The target was the cohesin domain of cellulosomal-scaffolding protein A from Acetivibrio thermocellus.

Target sequence: ATMTVEIGKVTAAVGSKVEIPITLKGVPSKGMANCDFVLGYDPNVLEVTEVKPGSIIKDPDPSKSFDSAIYPDRKMIVFLFAEDSGRGTYAITQDGVFATIVATVKSAAAAPITLLEVGAFADNDLVEISTTFVAGGVNLGSSVPTTQPNVPSD

Starting nanobody, numbered sequentially rather than by an antibody scheme: QLQLVESGGGLVQAGGSLRLSCTASGSATIMGWFRQGPGKEREFVAYINVRYGKIYYADSVKGRFTISRDNAKNTLYLQMNSLKSEDTAVYYCAALAKGDDESYSVWGKGTRVTVSS

Co-folded model of the target and the binder:
């Protein structure tokens, strides 16, 4: 079975503060215990200020299992997750919001947020979870090309 | 194929120290240590995301165990200090290896650690 990582699509005016959810769908019943991936964005259009852990993260202190880093100079956001009970107690077993990107819209231009790199998604026995990404972003509806030759090919 | 070779297990008295080693024959995205005690389910102990250097510890070992990696030797270490009887387990080195088209998991044979009082 294939799990989907869905990047939210948001429409907002210049100057608005927006939240873009990163949603997991089709999470295996055995759970997702470990992942890392990198999303790309344009810091000239979106000022990303925070990445929040999502509601499906079970650890009472989410910072023990979830981490992220924003690199505007590299136009990327890194996401890291590992359940830290040691026994699978905090593996993600339900669909829902994995993380939320918090940003301010700096320009009216379309601002896609897309996969740059994936490390792996794995269950508590380190068995890989087959995973696909659905791109999203901000203000995509009026000028965003629907086909691009540089869409990640992984 | 990636292979993992473990060493360092043995018998140690409570309060003592032991160092486990695991040598990998190739690249991995995640490497770590897991353990399974008598009558218990397997649990992770510590691991490292090799790409970003992020280290994670299970709460039960935090402050007592240290994971580290020698990149030149492609070797993962687990330094275990202040050992307790509940640390008695078979310890497994594990990795998530990246192949050309797909990732796959690799597990060592395990090394037995027995902590006596």

All structures and binding outcomes described here were computed, not measured.

Trial 1 made the binder mutation N49→R. The starting design had no reliable placement on the target, so N49 had no assignable contacts. The predicted outcome was a complex of essentially unchanged stability. The longer, positively charged side chain did not settle the binder's placement, and the starting sequence remained the working design.

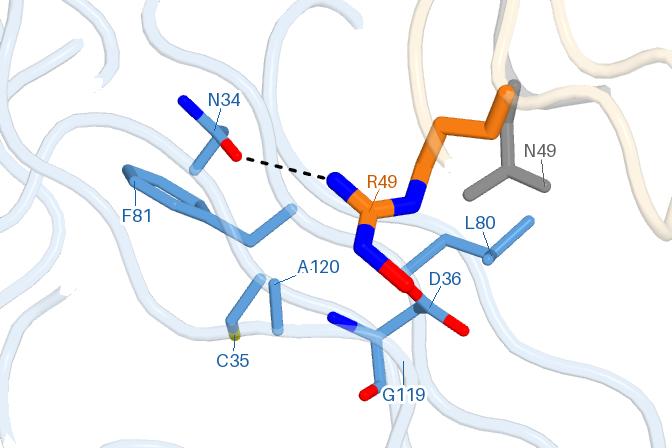
N49→R is shown with the old side chain in gray, the new one in orange, and target residues including N34, D36 and A120 in blue. Only one of the repeated predictions is pictured each time, with dashes for its possible hydrogen bonds; only those that persist from model to model count as bonds in the text.

Trial 2 made Y52→N, exchanging an aromatic ring with no known partners for a small amide. With this mutation, predicted binding came out weaker than for the working design. Neither version had a dependable pose, so contacts could not explain the loss.

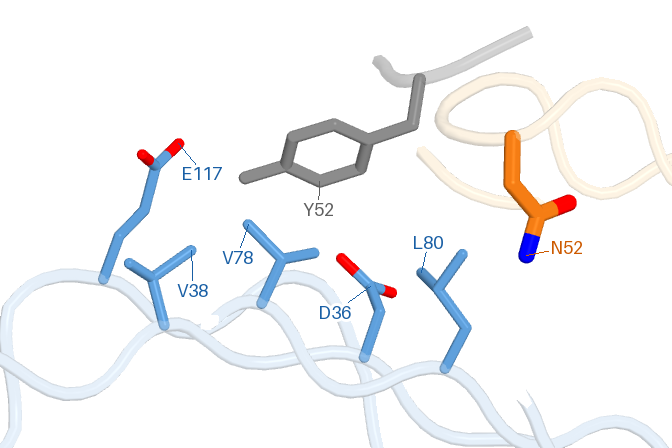
Y52→N is shown with target D36, V38, V78, L80 and E117.

Trial 3 made L96→M, replacing a branched hydrophobic residue, also without defined contacts, with a more flexible one. In the prediction, the variant seemed to bind about as strongly as the working design. Its placement remained uncertain, and leucine was kept.

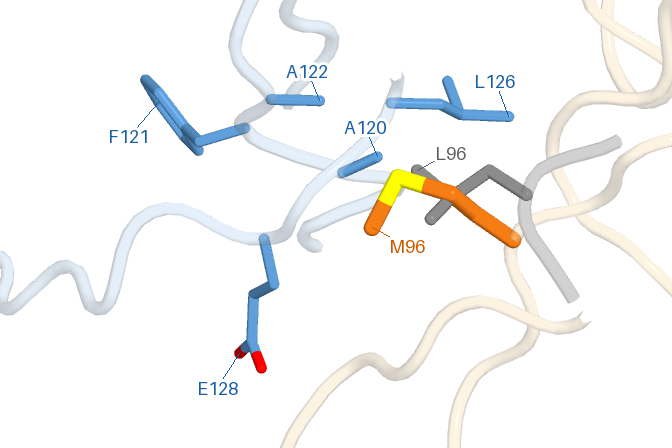
L96→M is shown with target A120, F121, A122, L126 and E128.

Trial 4 combined Y47→F/A95→I/S103→K, at three positions whose partners were likewise unknown. Its computed effect was to reduce binding relative to the working design. It removed a hydroxyl, added bulk and introduced a positive charge, but no trustworthy pose emerged and no single change could be blamed.

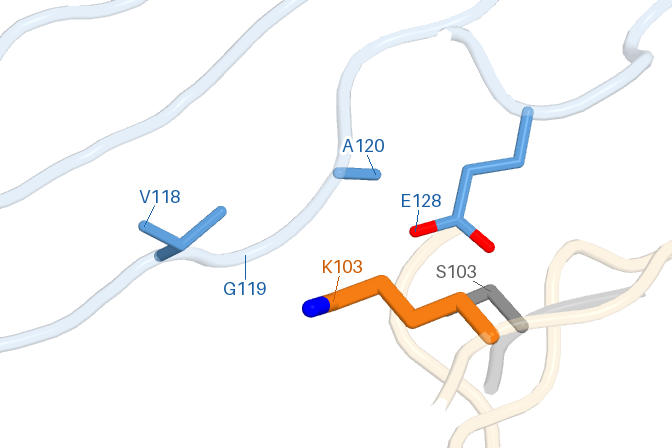
S103→K is shown with target V118, G119, A120 and E128.

Trial 5 applied T29→L/N49→R/S105→T to the still unplaced starting design. The predicted outcome was a large stabilization of the complex, and this became the working design. The binder now had a defined pose. Its R49 formed a salt bridge with target D36, hydrogen-bonded to target N34 and the A120 backbone, and lay against target C35 and D36. Binder T105 rested on target L126 and hydrogen-bonded to its backbone, while binder L29 only grazed target G119 and A120.

Arginine suited this patch because its long side chain ends in a charged group that can donate several hydrogen bonds. Yet N49→R alone had made no difference, so one or both of the accompanying mutations were apparently needed too.

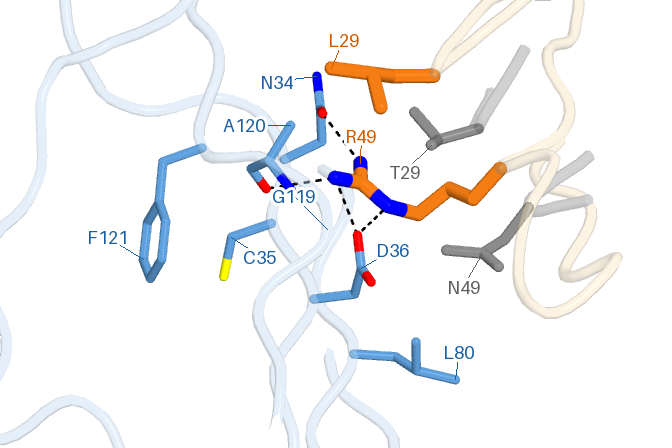
N49→R and T29→L are shown with target residues including N34, D36, G119 and A120.

Trial 6 made R49→N, reverting the residue that engaged target N34, C35, D36 and A120. With this reversion, predicted binding came out far weaker than for the working design. The defined pose disappeared although binder L29 and T105 remained, which suggested that the arginine anchored the complex.

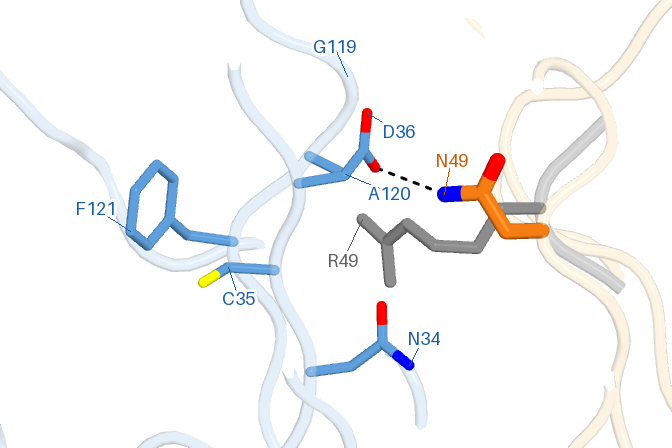
R49→N is shown with target residues including N34, C35, D36 and A120.

Trial 7 made Y52→F/T105→N. Binder Y52 had lain against target D36 and V38, and binder T105 had both touched and hydrogen-bonded to target L126. In the model, the variant seemed to bind much less strongly than the working design.

F52 met target V78 instead, and N105 kept the backbone hydrogen bond without the packing. Some contacts appeared elsewhere, but binder R42 lost its salt bridge to target D125, and binder R49 lost its bond to the target A120 backbone. The tyrosine hydroxyl or the branched threonine may have helped seat the wider interface, though the trial could not separate them.

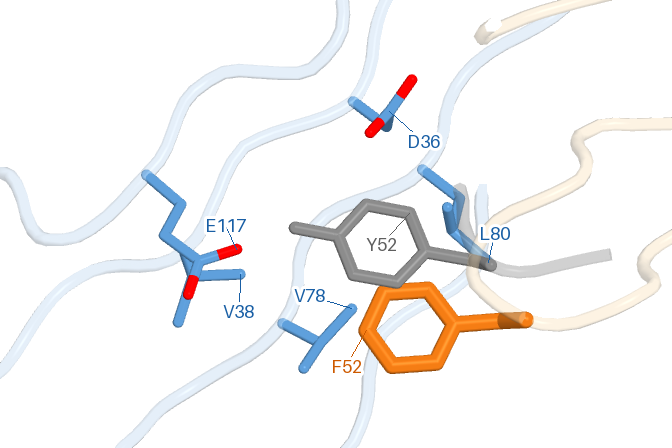
Y52→F is shown with target D36, V38, V78, L80 and E117.

Trial 8 made E102→T/S103→N. Binder E102 had no consistent target contact, while S103 touched and hydrogen-bonded to target E128. The pair's computed effect was to improve binding, and both mutations entered the working design. N103 made the same kinds of contact as the serine, and T102 found no steady partner, so the contacts did not explain the gain. Removing a negative charge may have helped against this acidic surface, but neither mutation was tested alone.

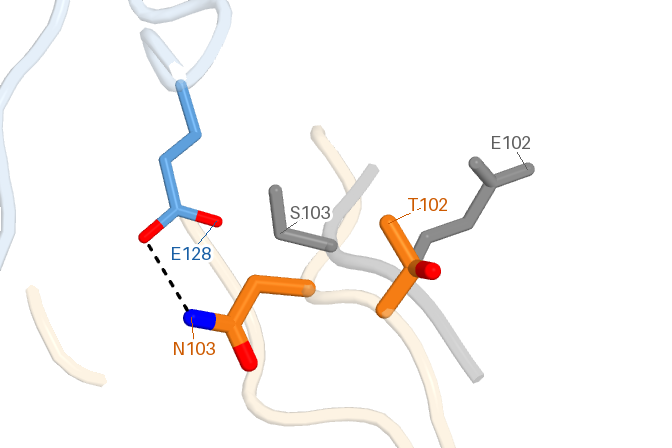
E102→T/S103→N is shown with target E128.

Trial 9 made R49→F/A94→M. Binder R49 had held the polar network around target D36, and A94 had just brushed target L126. The predicted outcome was a large destabilization relative to the working design, and the binder could no longer be placed reliably. Phenylalanine could supply neither the arginine's charge nor its hydrogen bonds, which was a plausible cause, although the added bulk at binder position 94 may also have contributed.

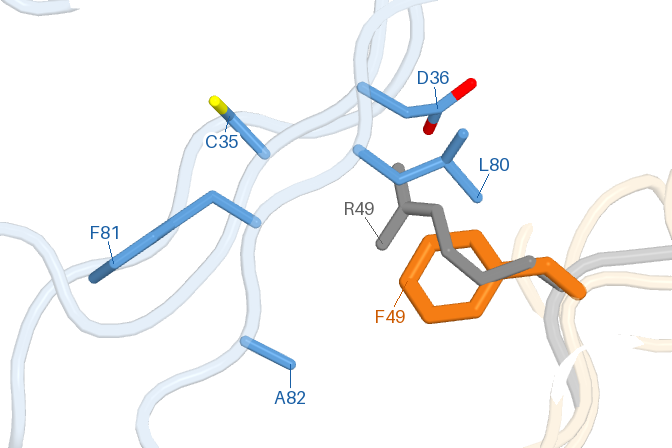
R49→F is shown with target C35, D36, L80, F81 and A82, with the previous binder overlaid on the new pose.

Trial 10 made I30→L/R49→Y. Binder I30 had rested against target L126, and R49 had linked target N34, D36 and A120. With this pair, predicted binding came out far weaker than for the working design.

L30 still met target L126. Y49 lay against target C35, D36 and L80 and hydrogen-bonded to the backbones of target C35 and F81, but the salt bridge was gone. Elsewhere, binder F34 lost contact with target L126, and binder K62 approached the like-charged target K64. A neutral ring probably could not replace arginine even with hydrogen bonds of its own, though I30→L could have shared the cost.

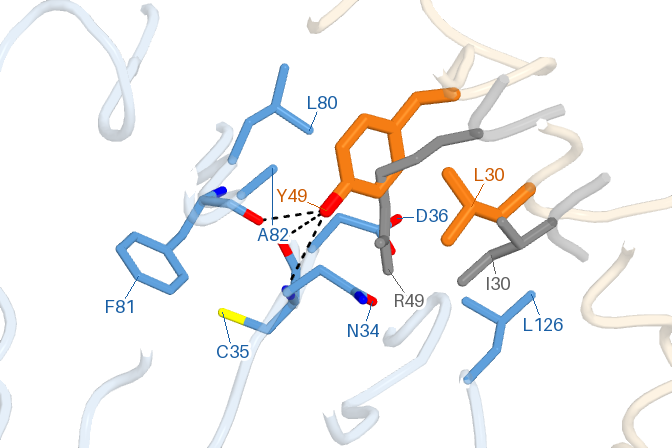
I30→L/R49→Y is shown with target residues including C35, D36, F81 and L126.

Trial 11 made Y47→L/I55→T. Binder Y47 had contacted target N34 and A82, whereas I55 had no lasting partner on the target. In the prediction, the variant seemed to bind more strongly than the working design, and it took that place. L47 only skimmed target N34, T55 made no steady contact, and binder F44 lost its contact with target D84. These losses did not account for the improvement. Relief of crowding at binder position 47 was one possibility, but an indirect effect of I55→T was another.

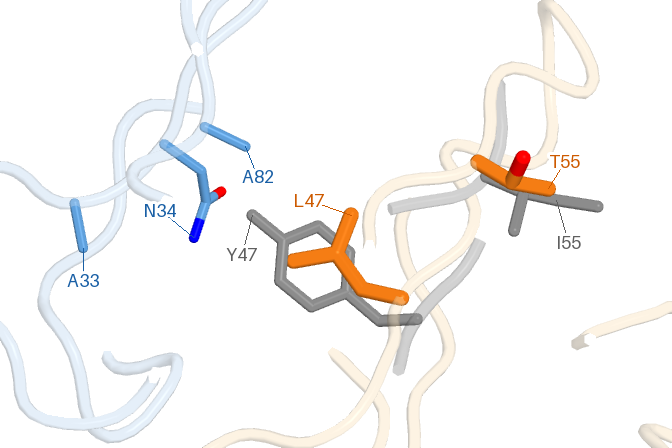
Y47→L/I55→T is shown with target A33, N34 and A82.

Trial 12 made A94→W, at the alanine that lightly touched target L126. Its computed effect was to reduce binding sharply relative to the working design. No dependable pose remained, even with binder R49 present. The large indole probably did not fit, either within the nanobody or against the target. That reading was also consistent with the variant carrying methionine here in trial 9.

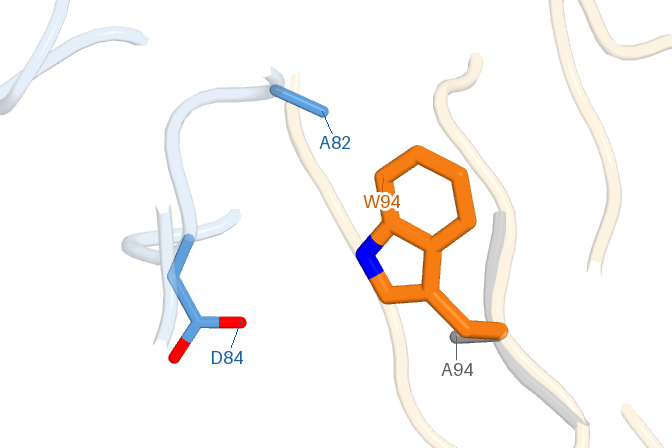
A94→W is shown with target A82 and D84, with the previous binder overlaid on the new pose.

Trial 13 made R49→N in the updated working design, where the arginine still engaged target N34, C35, D36 and A120. The predicted outcome was a much less stable complex. A pose survived this time, but N49 offered only a hydrogen bond to target D36. Binder Y52 also lost contact with that aspartate, and binder D59 lost its backbone hydrogen bond to target D84. The short, neutral amide apparently lacked the reach and charge to hold the same arrangement.

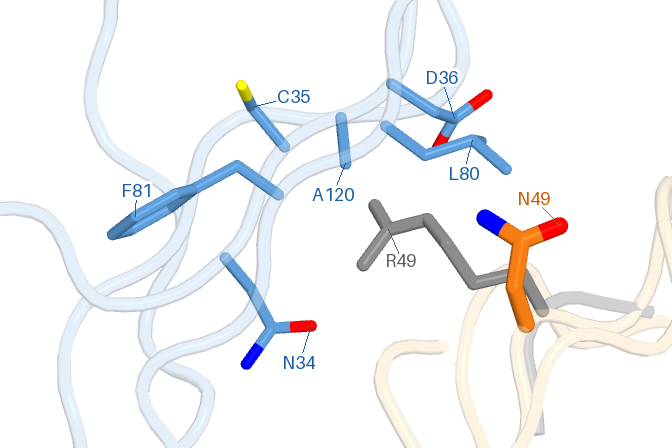
R49→N is shown with target N34, C35, D36, L80, F81 and A120.

Trial 14 made L29→I/N103→Y. Binder L29 had grazed target G119, and N103 had touched and hydrogen-bonded to target E128. With these mutations, predicted binding came out about equal to that of the working design, which was retained. I29 sat more fully against target G119. Y103 stayed against target E128 but hydrogen-bonded to the target G119 backbone instead. Both positions appeared tolerant of these replacements, unless a gain at one had offset a loss at the other.

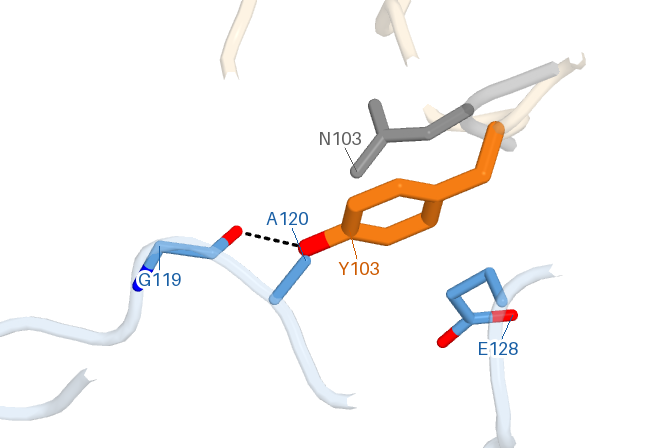
N103→Y is shown with target G119, A120 and E128.

Trial 15 made R49→N/N103→Y, changing the binder's salt-bridge partner for target D36 and its hydrogen-bond partner for target E128. In the model, the variant seemed to bind far less strongly than the working design. N49 again kept only a hydrogen bond to target D36. Y103 spread across target G119, A120 and E128 and bonded to the G119 backbone, while binder I30 and L96 lost their contacts with target L126 and E128, respectively. Given trial 13, losing arginine was the likely cause, and the tyrosine's broader contact did not compensate.

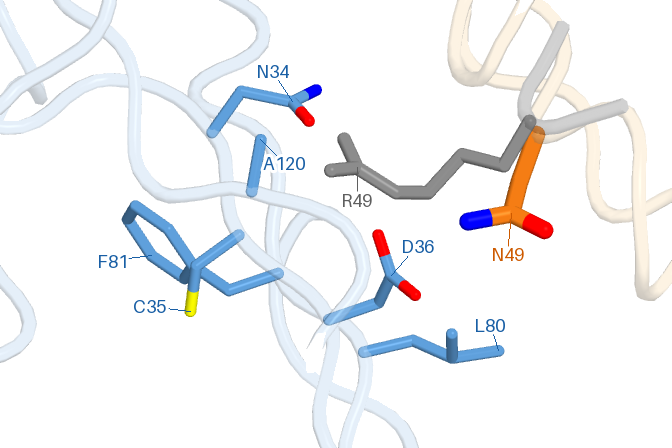
R49→N is shown with target residues including N34, D36, L80 and A120.

Trial 16 made L47→H, where the leucine had only skimmed target N34. Its computed effect was to improve binding, and histidine was carried into the working design. H47 sat against target N34, binder R49 gained close contact with that same asparagine, and binder F34 gained contact with target D125. As the only mutation, L47→H could take the credit. Its compact, polar ring probably suited the neighboring amide better than an aliphatic side chain did, without restoring the full bulk of tyrosine.

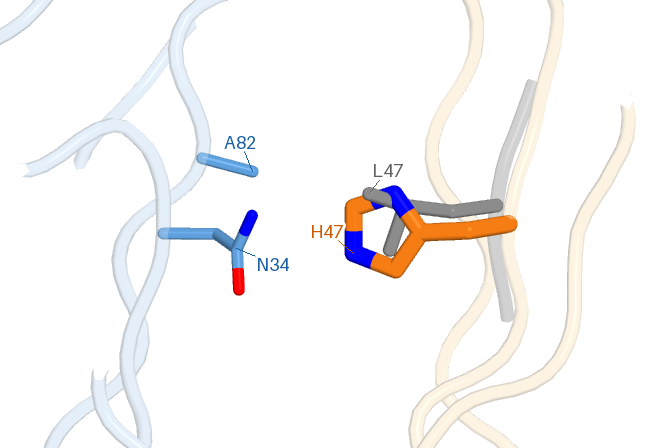
L47→H is shown with target N34 and A82.

Trial 17 made R51→K, at a binder arginine that formed a salt bridge with target E117. The predicted outcome was a less stable complex than that of the working design. K51 kept the salt bridge and also lay against the glutamate, so the local contacts did not explain the decline. However, binder F34 lost its contact with target D125, and binder R49 no longer pressed against target N34. Lysine's shorter reach may have shifted how the binder sat.

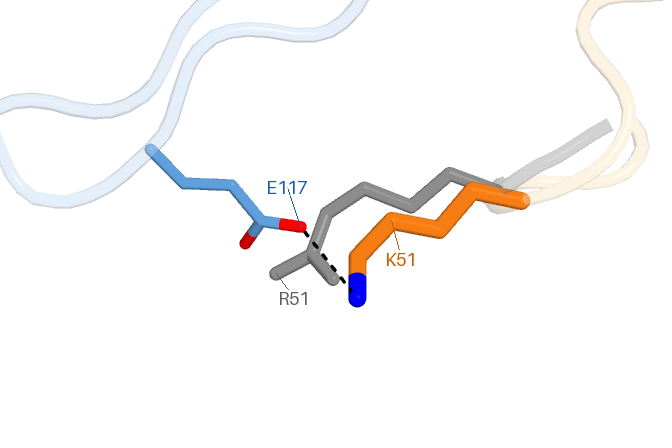
R51→K is shown with target E117.

Trial 18 made H47→Y/R49→N, restoring two starting residues. Both H47 and R49 had touched target N34, and the arginine had also engaged target C35, D36 and A120. With this pair, predicted binding came out far weaker than for the working design. Y47 met target A82 instead, and N49 kept only a hydrogen bond to target D36. As in trial 13, binder Y52 left target D36 and binder D59 lost its backbone bond to target D84. That resemblance pointed to the missing arginine and left the tyrosine's share unresolved.

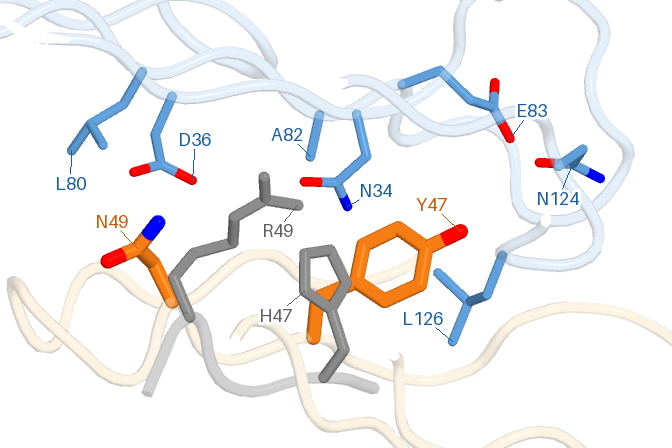
H47→Y/R49→N is shown with target residues including N34, D36, L80 and A82.

The best design overall was the one from trial 16, carrying T29→L/Y47→H/N49→R/I55→T/E102→T/S103→N/S105→T relative to the start. It had a confidently modelled interface and was predicted to bind far more strongly than the starting nanobody.

Final sequence: QLQLVESGGGLVQAGGSLRLSCTASGSALIMGWFRQGPGKEREFVAHIRVRYGKTYYADSVKGRFTISRDNAKNTLYLQMNSLKSEDTAVYYCAALAKGDDTNYTVWGKGTRVTVSS

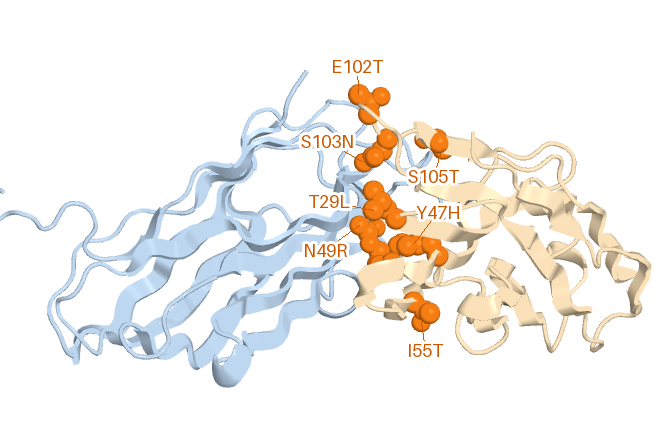
The whole final complex is shown with the target in pale blue, the binder in pale orange, and side chains that differ from the start as orange spheres.

Above all, the predictions favored arginine at binder position 49, pairing with target D36 and hydrogen-bonding to target N34 and the A120 backbone. Its benefit appeared once binder L29 and T105 were present. Nearby, they preferred histidine over leucine at binder position 47, against target N34, and arginine over lysine at position 51, opposite target E117. Binder Y52 covered target D36, V78 and L80, and both variants that replaced it fared worse.

A second patch gathered binder I30, F34 and T105 around the hydrophobic target L126, with binder L96 and N103 against target E128. Further salt bridges joined binder R42, E43, K54 and K62 to target D125, R87, D67 and D84, respectively, and the backbones of binder F44 and D59 bonded to those of target G86 and D84. Those salt-bridging and backbone-bonding positions were never mutated, so their importance remained untested.

The predictions argued against neutral or aromatic replacements at binder position 49, bulk at position 94, and the combination Y52→F/T105→N, while positions 29 and 103 appeared to allow more freedom. They favored preserving the charged, hydrogen-bonded network around target D36 over adding contact elsewhere at its expense.